Editing an antibody Fv against an Mrr-like N-terminal domain

The target was the restriction system protein Mrr-like N-terminal domain-containing protein from Rhodobacterales, possibly just one domain of it.

Target sequence: MIYREDQIRIEALIELSNSKSGTLTTTQLIELLEDRLAPNGKDAKIVDGRSDTYFSQKVRNLVSHRDQGLGLANQGLAIYNSEDESWTITEKGRNSIST

Starting design, numbered sequentially along each chain: VH: EVKLEESGAELVRPGASVTLSCAASGYTFTDEFMHWVKQPPVGGLEWIGTLDPEDDVTAYNQNFKGRATLTADKSSSTAYMELRSLTSEDSAVYYCTRLDSGGEDYSLFEYTYYWGQGTSVTVSS VL: DIQMTQSPSSLSASLGGKVTITCQSSQDIYRFAGWYQHKPGKGPRLLIHYTFFRAPDIPSRFSGSGSGRDYSFSISNLEPEDTATYYCLQDQGDYWTFGAGTKLELK

Co-folded model of the target and the binder:
């Protein structure tokens, strides 16, 4: 299964909301998403010349795309701290995924 | 403005092949997957396959594997679907579709899909 | 392959009423369920994606719920234009599966 960035964005918010602090580092987020979503096929392959899979690279791309379009920071759903390399969910972010 | 312009109606004989085209404009062609969907005159929608135009990676519905081939031409921003060994069961309207993520819309998960107008294929003797 | 079992195959309902359509997937689809409306002579129209979220300009009388393998879709305050066929979709990126569809007719 190959996931799109929009799908990964939603699942990242769910992991942040489920965490005790509402904060996860990008590395913690990757580990949680890989465990739960079990990517396979191309998403499980290592990107040439890198240590990331295609899936984990898409999770890291949430950071570089955060301030544009449907990006998590641009939409006010989560805040990225570059010192910690971490995401923190906002109240708006929690409400966006409430059933 | 995103547009998906599909090729014109096809009348073909059983056993032949057809190639349908989907010309894309108004976005960067390689940014989103292109999906192909069958609408038969009787029965429900059926997904045929998906192409990533960035690297030409494809996935197919098992019912079409070996008969359908999805390709893309980046220089013309056009996706293609070849369907081989046609039977009357292949008479249908065929759509191409791609994600529209909405850009600056504050409705954070409000996205949709752009759909081509559909190509009618009629297989008859 | 992922299968989507949609129920019922057809419905008749009264104007102003409510209907509910269900889909069961053959495996966990992580809430990547969508719902489409299809009318003769028109292309399919996305109503709901990721189980809960309405597409742009979709009225709030359309709603979805579910998790795991079990998903539902409801239309309340039924209007004459809601006469259509409705499809669930599992959408895990590059692999799609439509349900068989539900024909809805209004009395």
């Amino acid at each position: 299964m190959i996931y799109r960035e929009d799908q990964i964005r939603i699942e990242a918010l769910i992991e942040l909301s489920n965490s005790k602090s509402g904060t996860l580092t990008t590395t913690q987020l990757i580990e949680l998403l890989e465990d739960r979503l079990a990517p396979n096929g191309k998403d499980a392959k290592i990107v040439d010349g890198r240590s990331d899979t295609y899936f984990s690279q898409k999770v890291r791309n949430l950071v570089s795309h955060r301030d544009q379009g449907l990006g998590l920071a641009n939409q006010g759903l989560a805040i990225y701290n570059s010192e910690d390399e971490s995401w923190t969910i906002t109240e708006k972010g929690r409400n966006s995924i409430s059933t | 403005e995103v547009k998906l312009e599909e090729s014109g109606a096809e009348l073909v004989r059983p056993g032949a092949s057809v190639t349908l085209s989907c010309a894309a404009s108004g976005y960067t062609f390689t940014d989103e997957f292109m999906h192909w969907v069958k609408q038969p005159p009787v029965g429900g929608l059926e997904w045929i396959g998906t192409l990533d135009p960035e690297d030409d990676v494809t996935a197919y519905n098992q019912n079409f594997k070996g008969r359908a081939t999805l390709t893309a031409d980046k220089s013309s921003s056009t996706a293609y679907m070849e369907l081989r060994s046609l039977t009357s069961e292949d008479s249908a309207v065929y759509y191409c579709t791609r994600l529209d993520s909405g850009g600056e819309d504050y409705s954070l998960f409000e996205y949709t899909y752009y759909w081509g107008q559909g190509t009618s294929v009629t297989v008859s003797s | 392959d992922i299968q989507m079992t949609q129920s019922p195959s057809s419905l008749s309902a009264s104007l102003g009423g409510k209907v509910t359509i269900t889909c069961q997937s053959s495996q966990d689809i992580y809430r990547f369920a969508g719902w489409y409306q299809h009318k003769p002579g028109k292309g399919p129209r996305l109503l709901i994606h990721y189980t809960f979220f309405r597409a742009p300009d979709i009225p709030s009388r359309f709603s979805g719920s579910g998790s795991g393998r079990d998903y539902s879709f409801s239309i309340s305050n039924l209007e004459p234009e809601d006469t259509a066929t409705y499809y669930c979709l599992q959408d895990q990126g590059d692999y799609w599966t439509f349900g068989a569809g539900t024909k809805l007719e209004l009395k």

All structures and changes in binding were predicted by computation, and none was checked by measurement.

Round 1 tried VH Y111D, which was expected to weaken binding. In the starting design, this CDR-H3 tyrosine had hydrogen-bonded to target R4 and D6 and packed against D6. The variant could not be placed reliably on the target. Aspartate probably did poorly because it gave up the ring's surface and brought a negative charge toward an acidic residue. The starting sequence remained the working design.

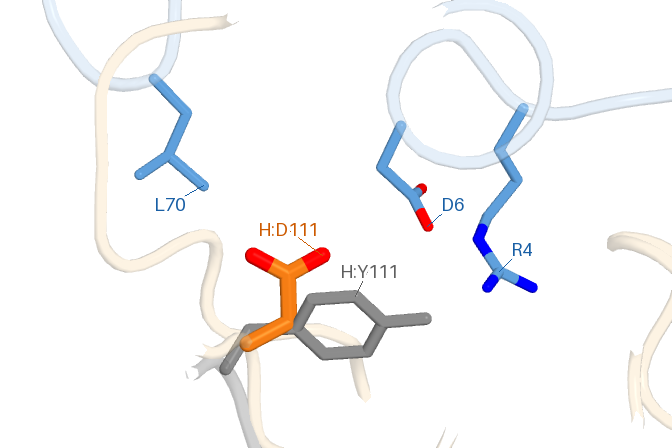
VH Y111D overlaid on the earlier pose, with the old side chain in gray, the new one in orange and target R4, D6 and L70 in blue. Only one of the repeated predictions is pictured each time, with dashes for its possible hydrogen bonds; some don't hold up in repeat predictions, and the text doesn't count them.

With VH L108F in round 2, predicted binding held steady. The CDR-H3 leucine had rested on target L77, while phenylalanine also reached target R9, L13, L72 and Q75. This largely nonpolar patch seemed to have room for a ring, but the wider contact brought no clear benefit, and leucine stayed.

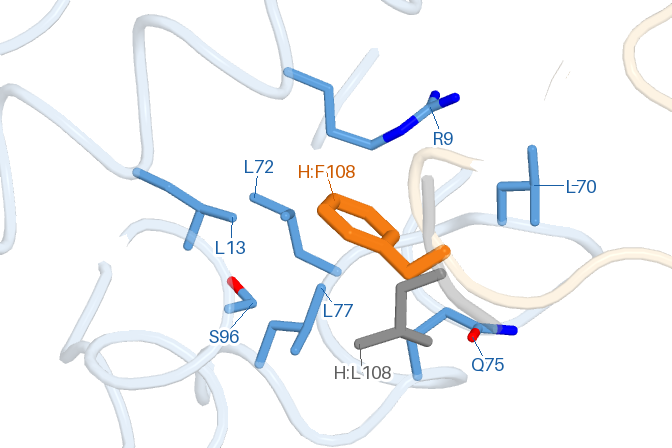
VH L108F among target R9, L13, L72, Q75 and L77.

Round 3 compared VL Y50W with the working design, and the computed outcome was negative for binding. The CDR-L2 tyrosine had lain against the target helix at I10, E11 and I14, with a hydrogen bond to E11. Tryptophan gave no trustworthy pose. Its bulkier ring, lacking the hydroxyl, may have been a poor partner for the glutamate. It was discarded.

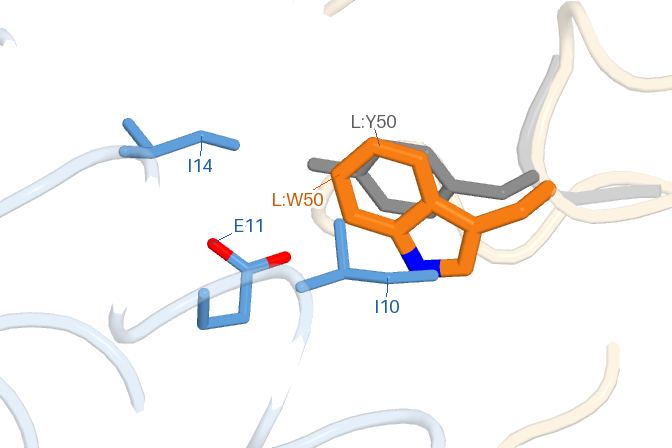
VL Y50W overlaid on the earlier pose, near target I10, E11 and I14.

In round 4, variant VH V57W behaved in the model as a severely compromised binder. The CDR-H2 valine had only grazed target K42, and the variant's placement was uncertain. So light a contact did not explain the loss, though a large ring might have disturbed the nearby salt bridge between VH D55 and target K42. Valine was kept.

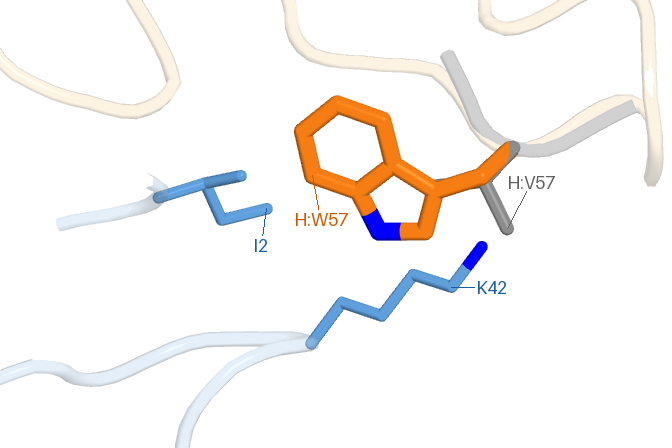
VH V57W near target I2 and K42.

Round 5 tried VL Q92N, which was expected to weaken binding sharply. The CDR-L3 glutamine had packed on target M1, and no dependable complex emerged with asparagine. Both carry an amide, so the loss of one methylene, and the reach it gave, was a plausible cause. The edit was dropped.

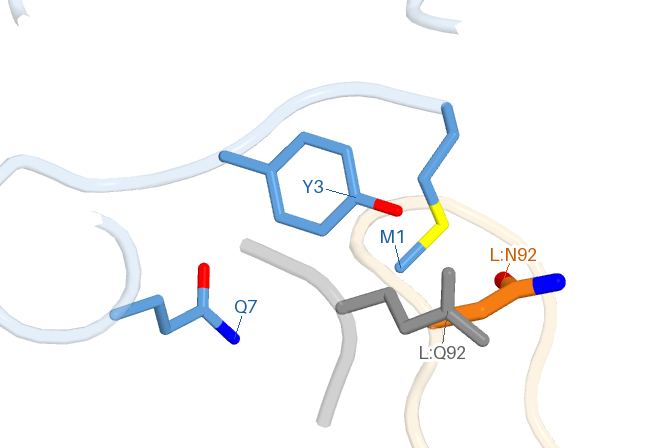
VL Q92N near target M1, Y3 and Q7.

With VL Q27W in round 6, predicted binding weakened. This CDR-L1 glutamine had just brushed target M1, and the tryptophan variant had no reliable pose. The contacts offered little explanation, but extra nonpolar bulk at this edge did not appear to help. Glutamine stayed.

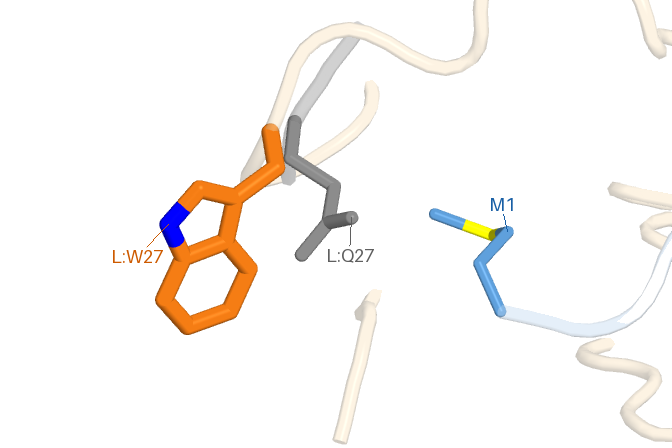
VL Q27W beside target M1.

Round 7 set VH S101G against the working design, and the computed outcome was strongly negative for binding. The serine had made only a glancing contact with target L70, and the variant could not be positioned with confidence. That contact seemed too small to account for the result. Glycine allows more backbone freedom and may have loosened CDR-H3. Serine was retained.

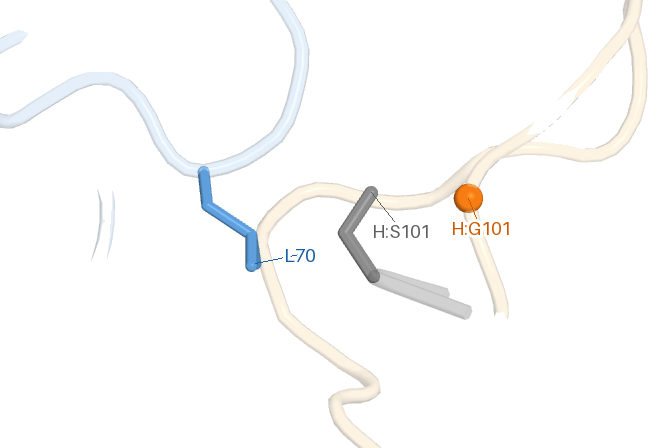
VH S101G overlaid on the earlier pose, beside target L70.

In round 8, variant VL Y50R behaved in the model as an improved binder. Arginine traded the tyrosine's packing on target I10, E11 and I14, and its hydrogen bond, for a salt bridge with E11. The charge pairing apparently outweighed both the lost packing and a close approach to the positively charged target R36.

Elsewhere, VH L99 gained packing on target D6 and VH S101 on target L70. Less favorably, VH E32 drew near the like charge of target D6, and VH Y111 lost its hydrogen bond to target R4. VL Y50R entered the working design.

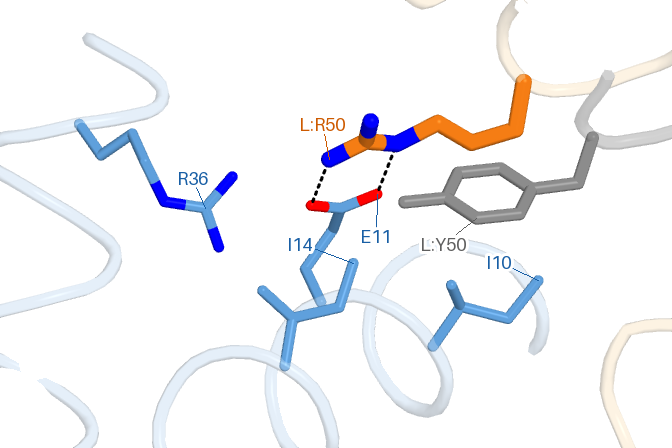
VL Y50R with target I10, E11, I14 and R36.

Round 9 tried VL Q92K, which was expected to weaken binding greatly. In the updated working design, the glutamine packed on target M1 and Y3 and hydrogen-bonded to Y3. Lysine yielded no credible pose and was rejected. Together with the asparagine result, this suggested that the site needed both glutamine's length and its neutral amide.

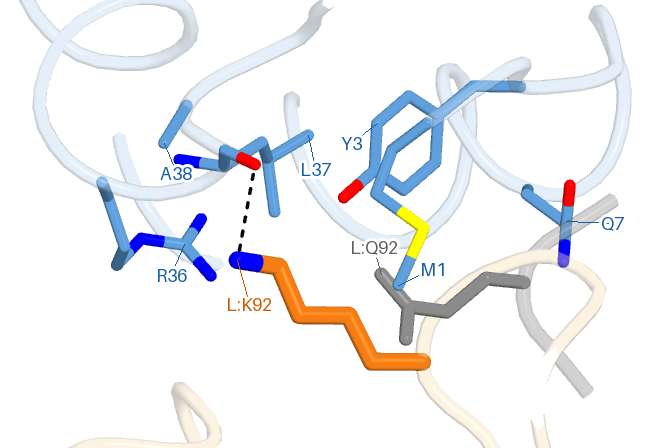
VL Q92K near target M1, Y3, Q7, R36 and L37.

With VH Y111I in round 10, predicted binding improved. The tyrosine had still been hydrogen-bonded to target D6, whereas isoleucine made only faint contact with target R4 and D6. The gain seemed to lie elsewhere: VH L108 now packed on target Q75, VH F109 on target L77 and VL I2 on target M1. VH E32 also moved away from target D6, although the packing gained by VH L99 and S101 in round 8 was lost.

A smaller, uncharged side chain may have let CDR-H3 settle differently, without the repulsion suspected for aspartate. The working design now carried VH Y111I and VL Y50R.

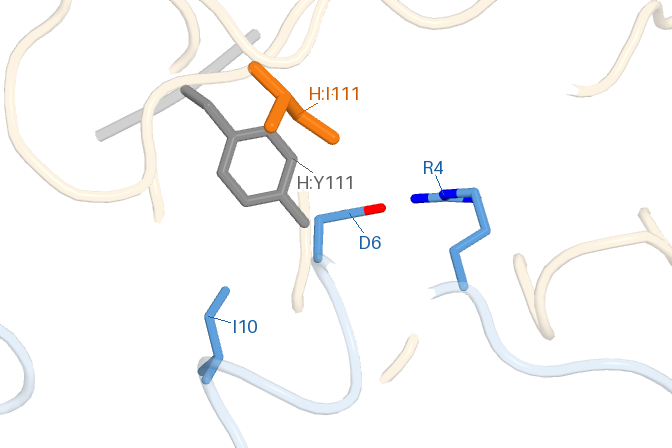
VH Y111I with target R4, D6 and I10.

Round 11 compared VL F52D with the working design, and the computed outcome was flat for binding. The CDR-L2 phenylalanine had packed on T99 at the target's C-terminus, while aspartate held no lasting contact. VH L108 exchanged target Q75 for R9 and L70, VH F109 left target L77, and VL Y30 reached target A38. Either the T99 contact mattered little or these shifts compensated for it. The edit was not adopted.

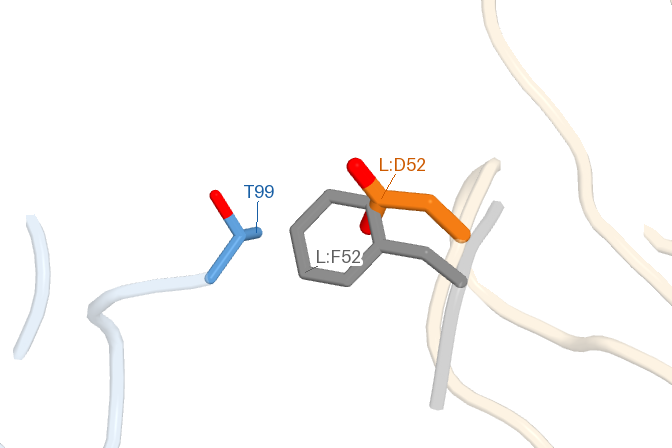
VL F52D beside target T99.

In round 12, variant VL Y30I behaved in the model as a compromised binder. At this CDR-L1 position, isoleucine packed on target R36 and L37 just as tyrosine had. Farther off, however, the salt bridge from VL D91 to target R4 disappeared, as did the packing of VH L108 on target Q75 and VL I2 on target M1. A new hydrogen bond from VL Q92 to target Y3 apparently did not make up for this. Isoleucine's branch next to the backbone may have shifted the fit. It was set aside.

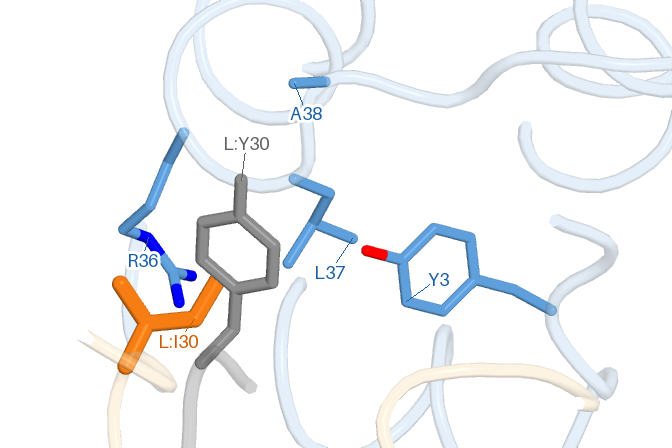
VL Y30I near target Y3, R36, L37 and A38.

Round 13 tried VL D94F, which was expected to weaken binding severely. The CDR-L3 aspartate had packed on target M1 and I2 and held the backbone of I2 through two hydrogen bonds, one from its own backbone and one from its side chain. The variant's pose was unreliable. Despite the nonpolar neighbors, a ring unable to make that side-chain bond seemed a poor substitute, and aspartate stayed.

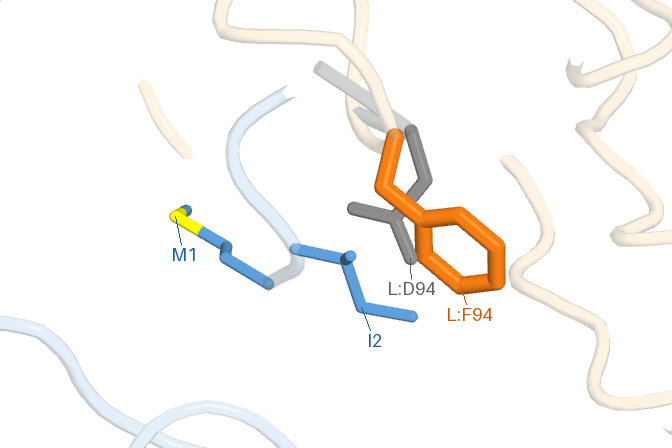
VL D94F overlaid on the earlier pose, near target M1 and I2.

With VL D94E in round 14, predicted binding also weakened greatly. Glutamate kept the charge and still packed on target I2, but lost both hydrogen bonds and the contact with target M1. VH F33 also came off target I2, VH L108 off target Q75 and VL I2 off target M1. One extra methylene apparently spoiled the geometry that held the target's N-terminus. The working design was unchanged.

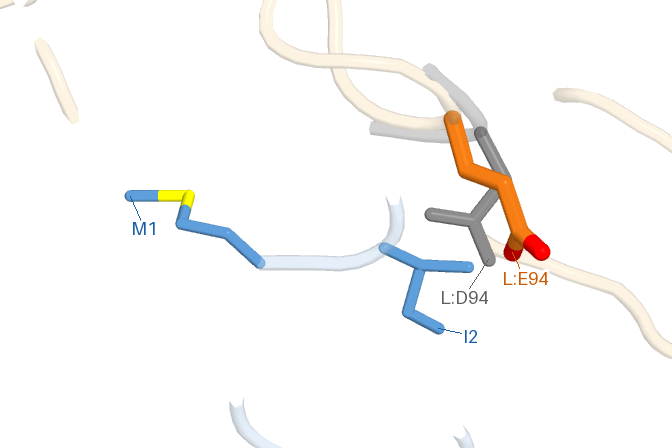
VL D94E with target M1 and I2.

Round 15 set VL Y30L against the working design, and the computed outcome was positive for binding. Leucine kept the tyrosine's packing on target L37 but not on R36. VL I2 and Y95 lost contact with target M1, and VL G93 lost its backbone hydrogen bond to target Q7, so the contacts did not explain the gain. Unlike isoleucine, though, leucine left the salt bridge between VL D91 and target R4 intact, and its branch farther from the backbone may have suited the loop better. It was carried forward.

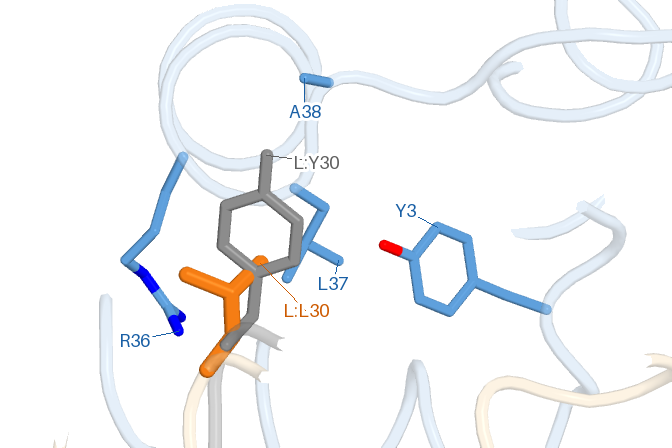
VL Y30L near target Y3, R36, L37 and A38.

In round 16, variant VH I111Y behaved in the model as a compromised binder. Isoleucine had been packing on target D6. The restored tyrosine did so too, hydrogen-bonded to that residue's backbone and reached target L70, while VH L99 gained target D6 and VH L108 gained target I10. But VH E32 again approached the like charge of target D6, and VL R50 and F53 both lost their packing on target I10. As in round 10, the pose that came with tyrosine seemed to cost more than its hydrogen bond returned. Isoleucine was kept.

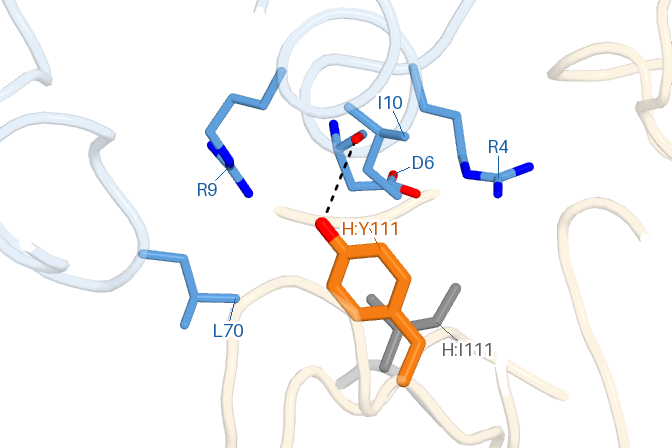
VH I111Y with target R4, D6, R9, I10 and L70.

The best design overall combined VH Y111I with VL Y30L/Y50R. It was predicted to bind far better than the starting design, and its interface was modelled with confidence.

Final design: VH: EVKLEESGAELVRPGASVTLSCAASGYTFTDEFMHWVKQPPVGGLEWIGTLDPEDDVTAYNQNFKGRATLTADKSSSTAYMELRSLTSEDSAVYYCTRLDSGGEDYSLFEITYYWGQGTSVTVSS VL: DIQMTQSPSSLSASLGGKVTITCQSSQDILRFAGWYQHKPGKGPRLLIHRTFFRAPDIPSRFSGSGSGRDYSFSISNLEPEDTATYYCLQDQGDYWTFGAGTKLELK

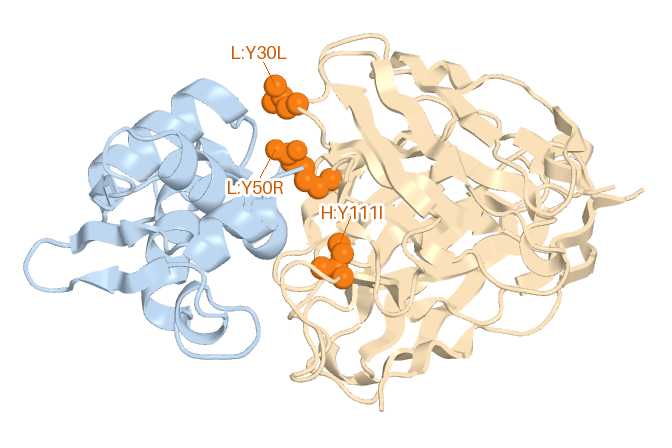
The whole final complex, with the target in pale blue, the binder in pale orange and the side chains that differ from the start as orange spheres.

For this target, the predictions favored a precise polar fit to its N-terminal residues: aspartate at VL 94 for the backbone of target I2, glutamine at VL 92 against target M1, and arginine at VL 50 to pair with target E11. They also favored leucine at VL 30 against target L37, compact and uncharged isoleucine at VH 111 beside target D6, and serine over glycine at VH 101. VH 108 tolerated phenylalanine, and VL 52 tolerated aspartate.

Several positions that were never edited carried the rest of the modelled interface. VH F109 covered the target patch of I10, L13, L77, S96 and I97, VH F33 packed on target I2 and R4, and VL F32 lay against target Y3, Q7, E11 and L37. VL D91 and VH Y113 held target R4 by a salt bridge and a hydrogen bond, and VH D55 paired with target K42.

The predictions argued against negative charge near target D6, tryptophan at VH 57, VL 27 or VL 50, and even conservative-looking swaps at VL 92 and 94. They favored side chains of the right length and charge over those that simply touched more of the target.